The target, an RHS repeat protein from Leptolyngbya sp. SIO1E4, or possibly one domain of it: MFTRTEYTRDGRIKARIDERGNPTEYRYDAVGHLTEMIYADDTPNNLSDKPRMTVTYDAAGRRMAETDALGYTTRYLYEELGRVTETHFL

The starting binder, a nanobody: QVQLQESGGGLVQAGGSLRLSCAASGSNLLILEMGWYRQAPGKQRELVAHSAGPPKIKYADSVKGRFTISRDNAKNTVYLQMNSLKPEDTAVYYCNAPALDTANALKEYWGQGTQVTVSS

The site lies across the target's strands and adjoining loops, mixing nonpolar and aromatic residues (F2, I13, Y26, L34, M37, Y39, M53) with charged ones (R16, D18, E19, R63, E66). Numbering is sequential along each chain and follows no antibody scheme. All structures here are computed, so every effect on binding is a prediction rather than a measurement.

## Mutant 1

Problem: The starting nanobody is the current lead. What does N28S/G53N, in CDR1 and CDR2, do to it?

Solution: Predicted binding is essentially unchanged, and the lead stays. Neither design can be placed reliably on the target, so there are no contacts to compare.

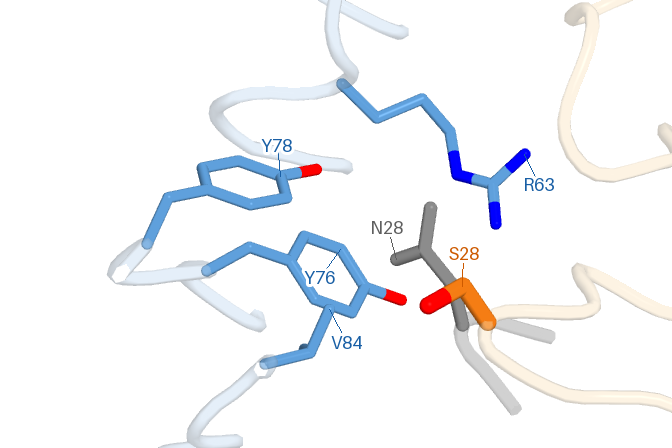
N28S near target R63, Y76, Y78 and V84, with the old side chain gray, the new one orange and target residues blue. These views use one predicted model apiece and draw its polar contacts as dashes; the discussion ignores those that don't recur across predictions.

## Mutant 2

Problem: How does L32E/A52G/L100Y, one swap in each CDR, fare?

Solution: It is a poorer predicted binder and is dropped. Two leucines give way to more polar residues and an alanine loses its methyl group, but without a dependable pose the cause is unknown.

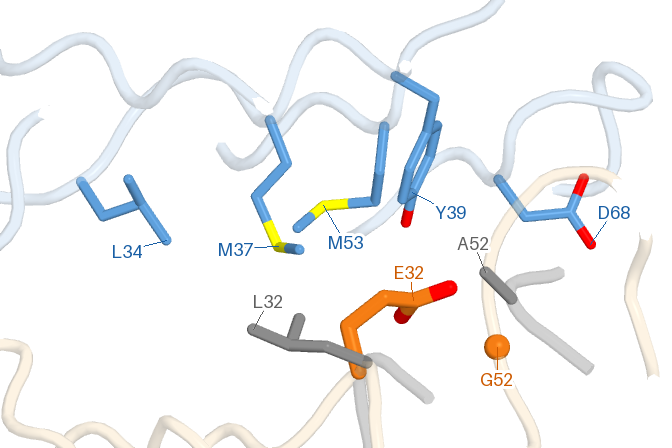
L32E/A52G beside target L34, M37, Y39 and M53.

## Mutant 3

Problem: What follows from putting two nonpolar residues into CDR2 with H50P/K56I?

Solution: The pair is computed to be neutral and is not kept. The nanobody still has no settled position on the target.

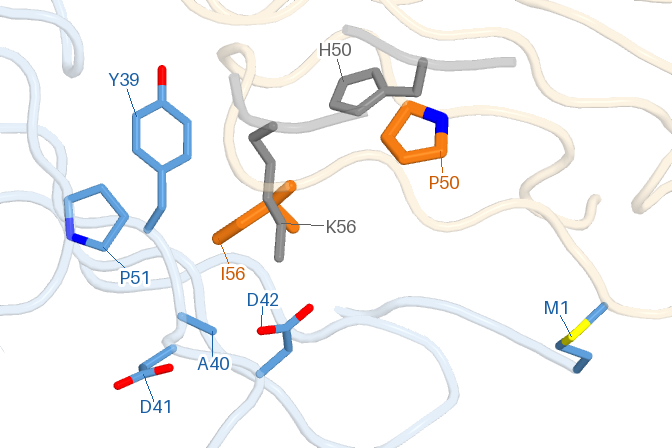
H50P/K56I with target M1, Y39, A40 and D42.

## Mutant 4

Problem: What about K58R/L100F/N104E, spanning CDR2 and CDR3?

Solution: This set is computed to be unfavorable, so the starting design remains the lead. CDR3 gains a ring and a negative charge, but the docking is too uncertain to explain the result.

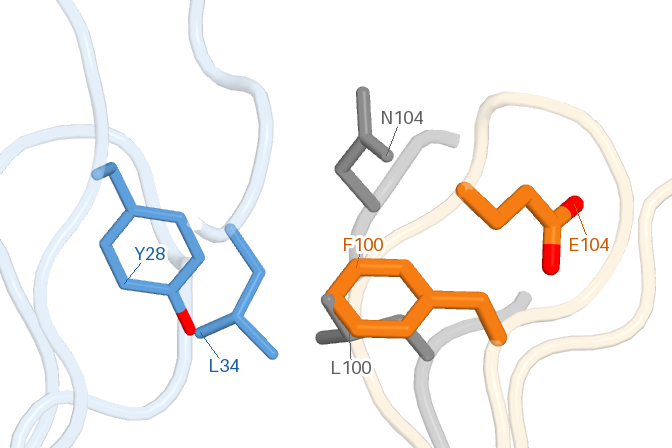
L100F/N104E near target Y28 and L34, with the old binder laid onto the new pose.

## Mutant 5

Problem: How does P54Y/T102S, also in CDR2 and CDR3, compare?

Solution: It is a better predicted binder and becomes the current lead. A credible pose appears, with binder Y54 resting against target P51 and A69, while binder S102 makes no lasting contact. The tyrosine's broad ring plausibly provides a foothold, though neither swap is tested alone.

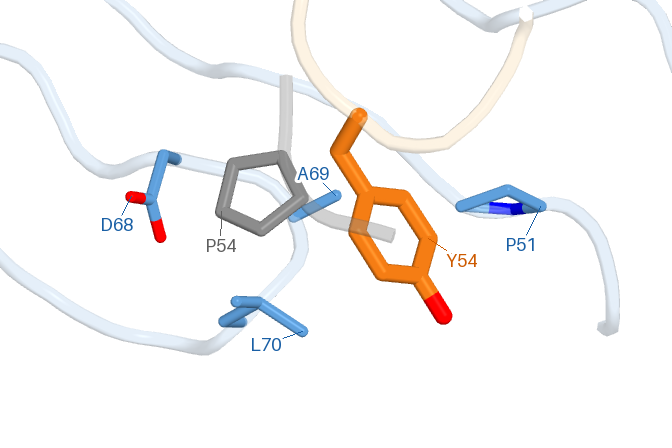
P54Y beside target P51, D68, A69 and L70.

## Mutant 6

Problem: What happens when N28V/N104S replaces an asparagine in both CDR1 and CDR3?

Solution: The result is a far poorer predicted binder, and both asparagines stay. In the lead, each hydrogen-bonds to target R63, and binder N104 also bonds to the backbone of target G61 and lies against target H33 and Y57. The mutant has no reliable pose, perhaps because one or both amides help hold it.

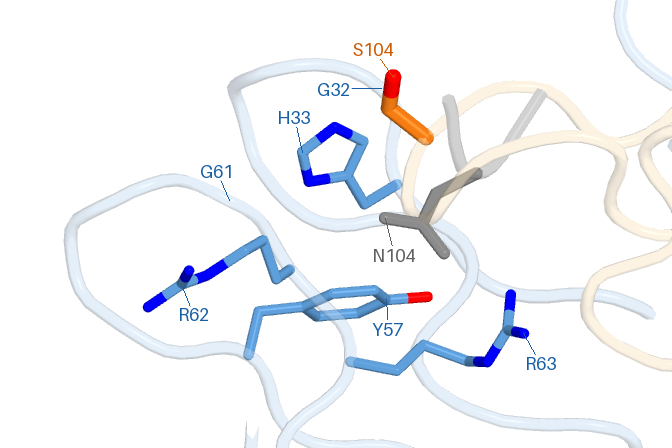
N104S laid onto the earlier design's pose, near target H33, Y57, G61 and R63.

## Mutant 7

Problem: A52W/E108I enlarges a CDR2 residue and removes a CDR3 charge. What is the effect?

Solution: The pair is computed to be favorable and is carried forward. Binder A52 touches only target Y39, whereas W52 also reaches target F2 and hydrogen-bonds to target T24. Binder position 108 trades its salt bridge to target R16 for packing against target I13 and R16. Broader nonpolar contact may outweigh the lost charge pair.

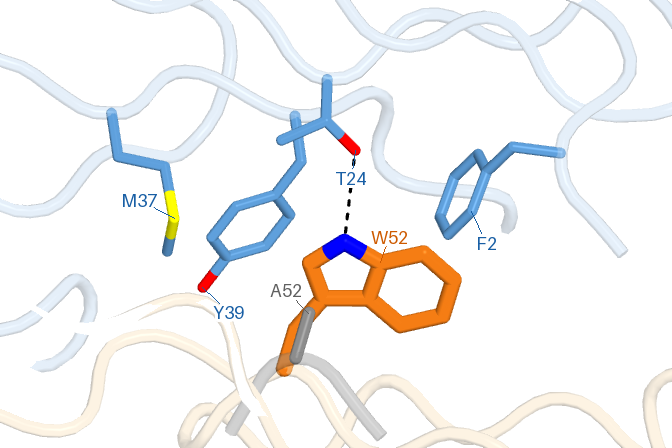
A52W among target F2, T24, M37 and Y39.

## Mutant 8

Problem: Where does N28A/H50Y/K56A, in CDR1 and CDR2, stand against the current lead?

Solution: It is a poorer predicted binder and is set aside. Binder A28 keeps the backbone hydrogen bond to target R63, and binder Y50 meets target F2 as the histidine does. Binder A56, however, loses lysine's salt bridge to target D42 and its bond to the backbone of target A40, a likely but unproven cause.

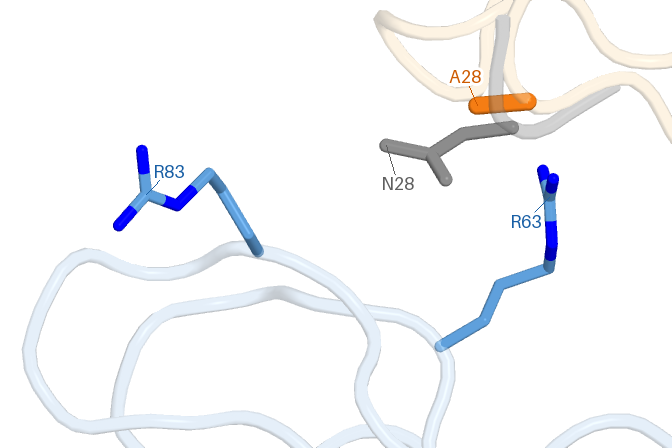
N28A near target R63 and R83.

## Mutant 9

Problem: What comes of N28Y/L29P/P98L, in CDR1 and CDR3?

Solution: Computed to be favorable, all three swaps join the lead. Binder Y28 retains the backbone bond to target R63, lies against target R63, Y76, Y78 and V84, and hydrogen-bonds to that Y78. Binder L98 adds target Y26 to an existing contact with target R16, while binder position 29 only grazes target R63, before and after. The larger side chains at 28 and 98 probably cover unused surface.

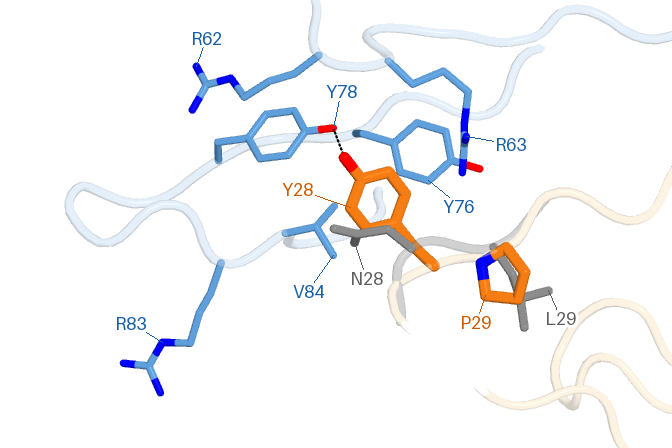
N28Y/L29P beside target R63, Y76, Y78 and V84.

## Mutant 10

Problem: N104G alone removes a CDR3 side chain. Which way does the prediction move?

Solution: The mutant is a better predicted binder and takes the lead. The asparagine's contacts with target H33, Y57 and G61 give way to a hydrogen bond between the backbones of binder G104 and target L34. Glycine's small size and flexibility may let the two main chains meet. Elsewhere, binder Y54 gains a hydrogen bond to target D18.

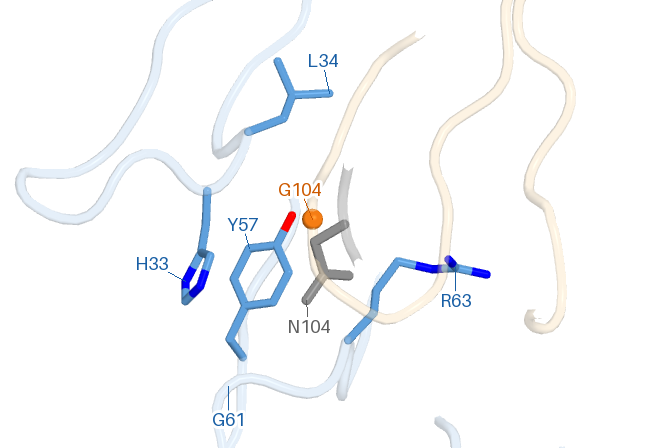
N104G with target H33, L34, Y57 and G61.

## Mutant 11

Problem: L32F/I108E adds a ring to CDR1 and restores the CDR3 glutamate. How does it do?

Solution: The combination is computed to be unfavorable and is discarded. Binder F32 keeps leucine's contacts with target M37 and M53 and adds target Y26 and L34. Binder E108 regains the salt bridge to target R16 but leaves target I13, and binder Y54 loses its bond to target D18. Together with mutant 7, this suggests that position 108 prefers a nonpolar side chain.

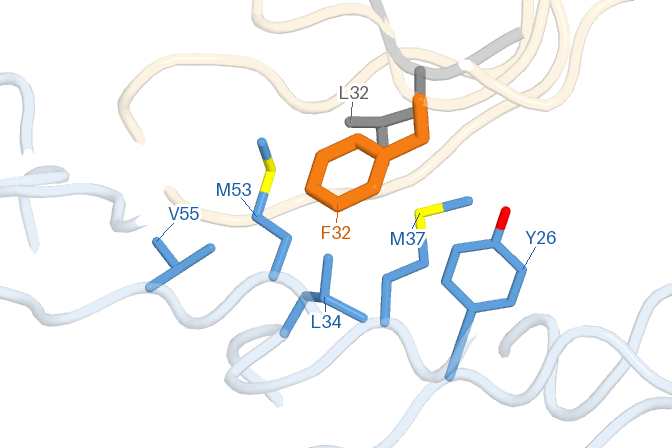
L32F among target Y26, L34, M37 and M53.

## Mutant 12

Problem: What does a negative charge in CDR1, from Y28D alone, do?

Solution: It gives a poorer predicted binder, so tyrosine stays. Binder D28 keeps the backbone bond to target R63 and adds a salt bridge there, but forfeits tyrosine's packing and hydrogen bond with target V84. Charged groups pay to shed water, which may be why the new pair does not compensate.

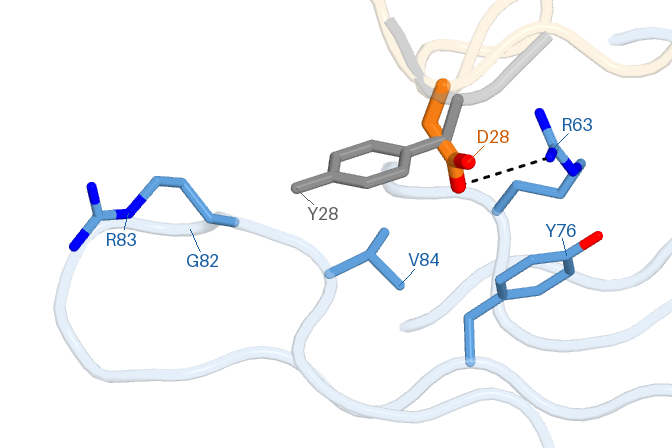
Y28D near target R63, Y76 and V84.

## Mutant 13

Problem: What if K56Q/D101Q neutralizes one charge in CDR2 and another in CDR3?

Solution: This is computed to be strongly unfavorable, and the lead holds. Binder K56 forms salt bridges with target D18 and E19, whereas Q56 merely brushes target D18 and A40. Binder position 101 keeps its backbone bond to target R63. Losing the lysine is therefore the likelier cause, even though binder K58 picks up a salt bridge to target E19.

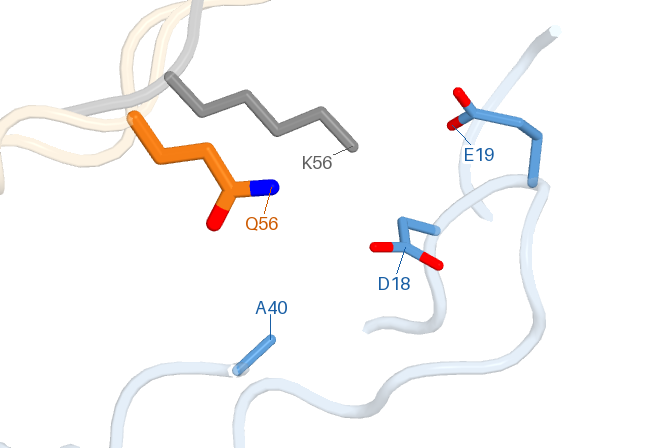
K56Q beside target D18, E19 and A40.

## Mutant 14

Problem: How does a more polar CDR1, with S27D/L30N, perform?

Solution: A much poorer predicted binder results, and neither swap is kept. Binder D27 loses serine's faint touch on target R63. Binder N30 gains a hydrogen bond to target E66 but lacks leucine's contact with target M53. Lost nonpolar packing may contribute, as may the broken links from binder Y54 and K56 to target D18 and E19, respectively.

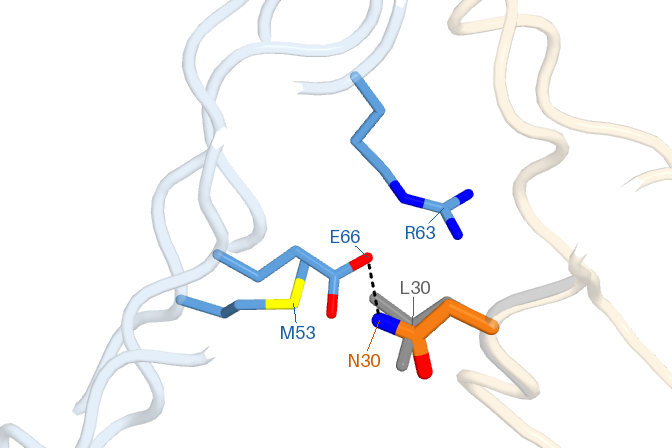
L30N with target M53, R63 and E66.

## Mutant 15

Problem: L100V/L106Y shrinks one CDR3 leucine and enlarges another. What is the outcome?

Solution: The pair is computed to be highly unfavorable, so both leucines remain. Binder V100 still touches target L34 and keeps its backbone bond, but no longer packs against target V55 and R63. Binder Y106 exchanges packing with target I13, Y26 and L34 for contact with target Y28 and a bond to the backbone of target I13. Leucine's shape seems to fit better at one or both positions.

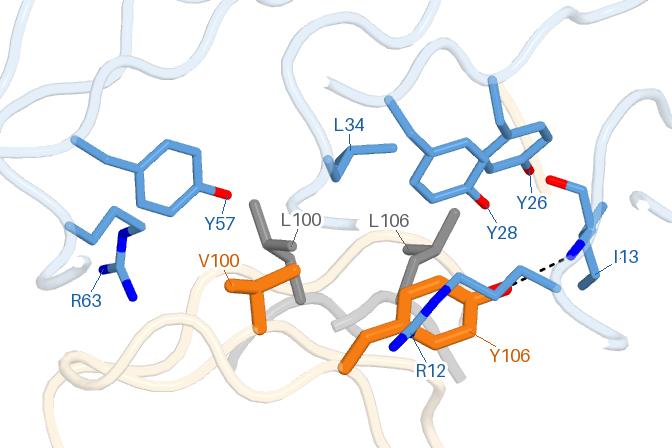
L100V/L106Y among target I13, Y26, Y28, L34 and R63.

## Mutant 16

Problem: What happens when the CDR1 phenylalanine comes with a CDR2 swap, as L32F/G53P?

Solution: This is a better predicted binder and becomes the lead. Binder F32 again adds target Y26 and L34, and binder P53 sits against target M37 and Y39, which glycine hardly reaches. Proline may also stiffen the loop. The contrast with mutant 11 casts suspicion on I108E there, although L32F is never tested alone.

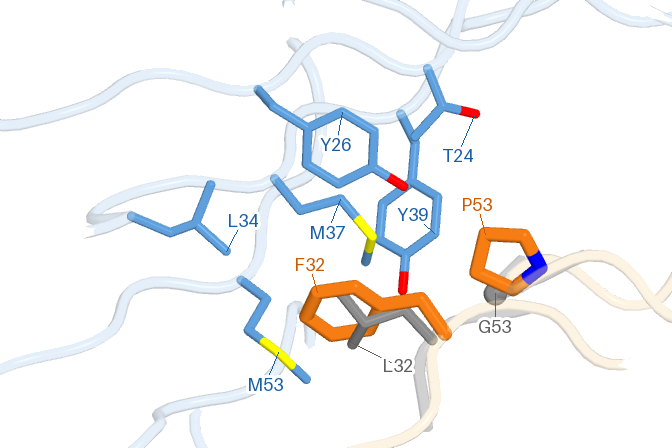
L32F/G53P beside target Y26, L34, M37, Y39 and M53.

## The design and its target

Mutant 16 is the best overall, a far better predicted binder than the start, with a confidently modeled interface. It carries N28Y/L29P/L32F/A52W/G53P/P54Y/P98L/T102S/N104G/E108I.

Its sequence: QVQLQESGGGLVQAGGSLRLSCAASGSYPLIFEMGWYRQAPGKQRELVAHSWPYPKIKYADSVKGRFTISRDNAKNTVYLQMNSLKPEDTAVYYCNALALDSAGALKIYWGQGTQVTVSS

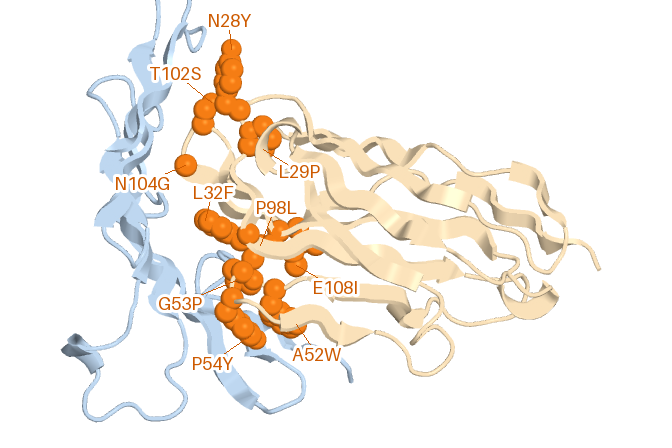
The whole final complex, with the target pale blue, the binder pale orange and side chains that differ from the start as orange spheres.

The predictions favor broad, well-fitted nonpolar contact. Binder F32, P53, L98, L100, L106 and I108 together cover target I13, Y26, L34, M37, Y39, M53 and V55. Aromatic residues extend this surface, with binder Y28 on target V84, W52 on target F2 and R16, and Y54 on target Y39.

They also favor particular polar links: binder K56 paired with target D18 and E19, a hydrogen bond from binder Y54 to target D18, and backbone bonds from binder positions 28 and 100 to 102 to target R63. At binder position 104 they prefer glycine, whose backbone bonds to that of target L34.

They disfavor aspartate at binder position 28, and combinations that remove the charge at 56, make 30 polar, return glutamate to 108 or resize the leucines at 100 and 106. Only the preferences at 28 and 104 rest on single swaps. In these models, mutants that gain a salt bridge or hydrogen bond at the expense of hydrophobic packing generally fare worse.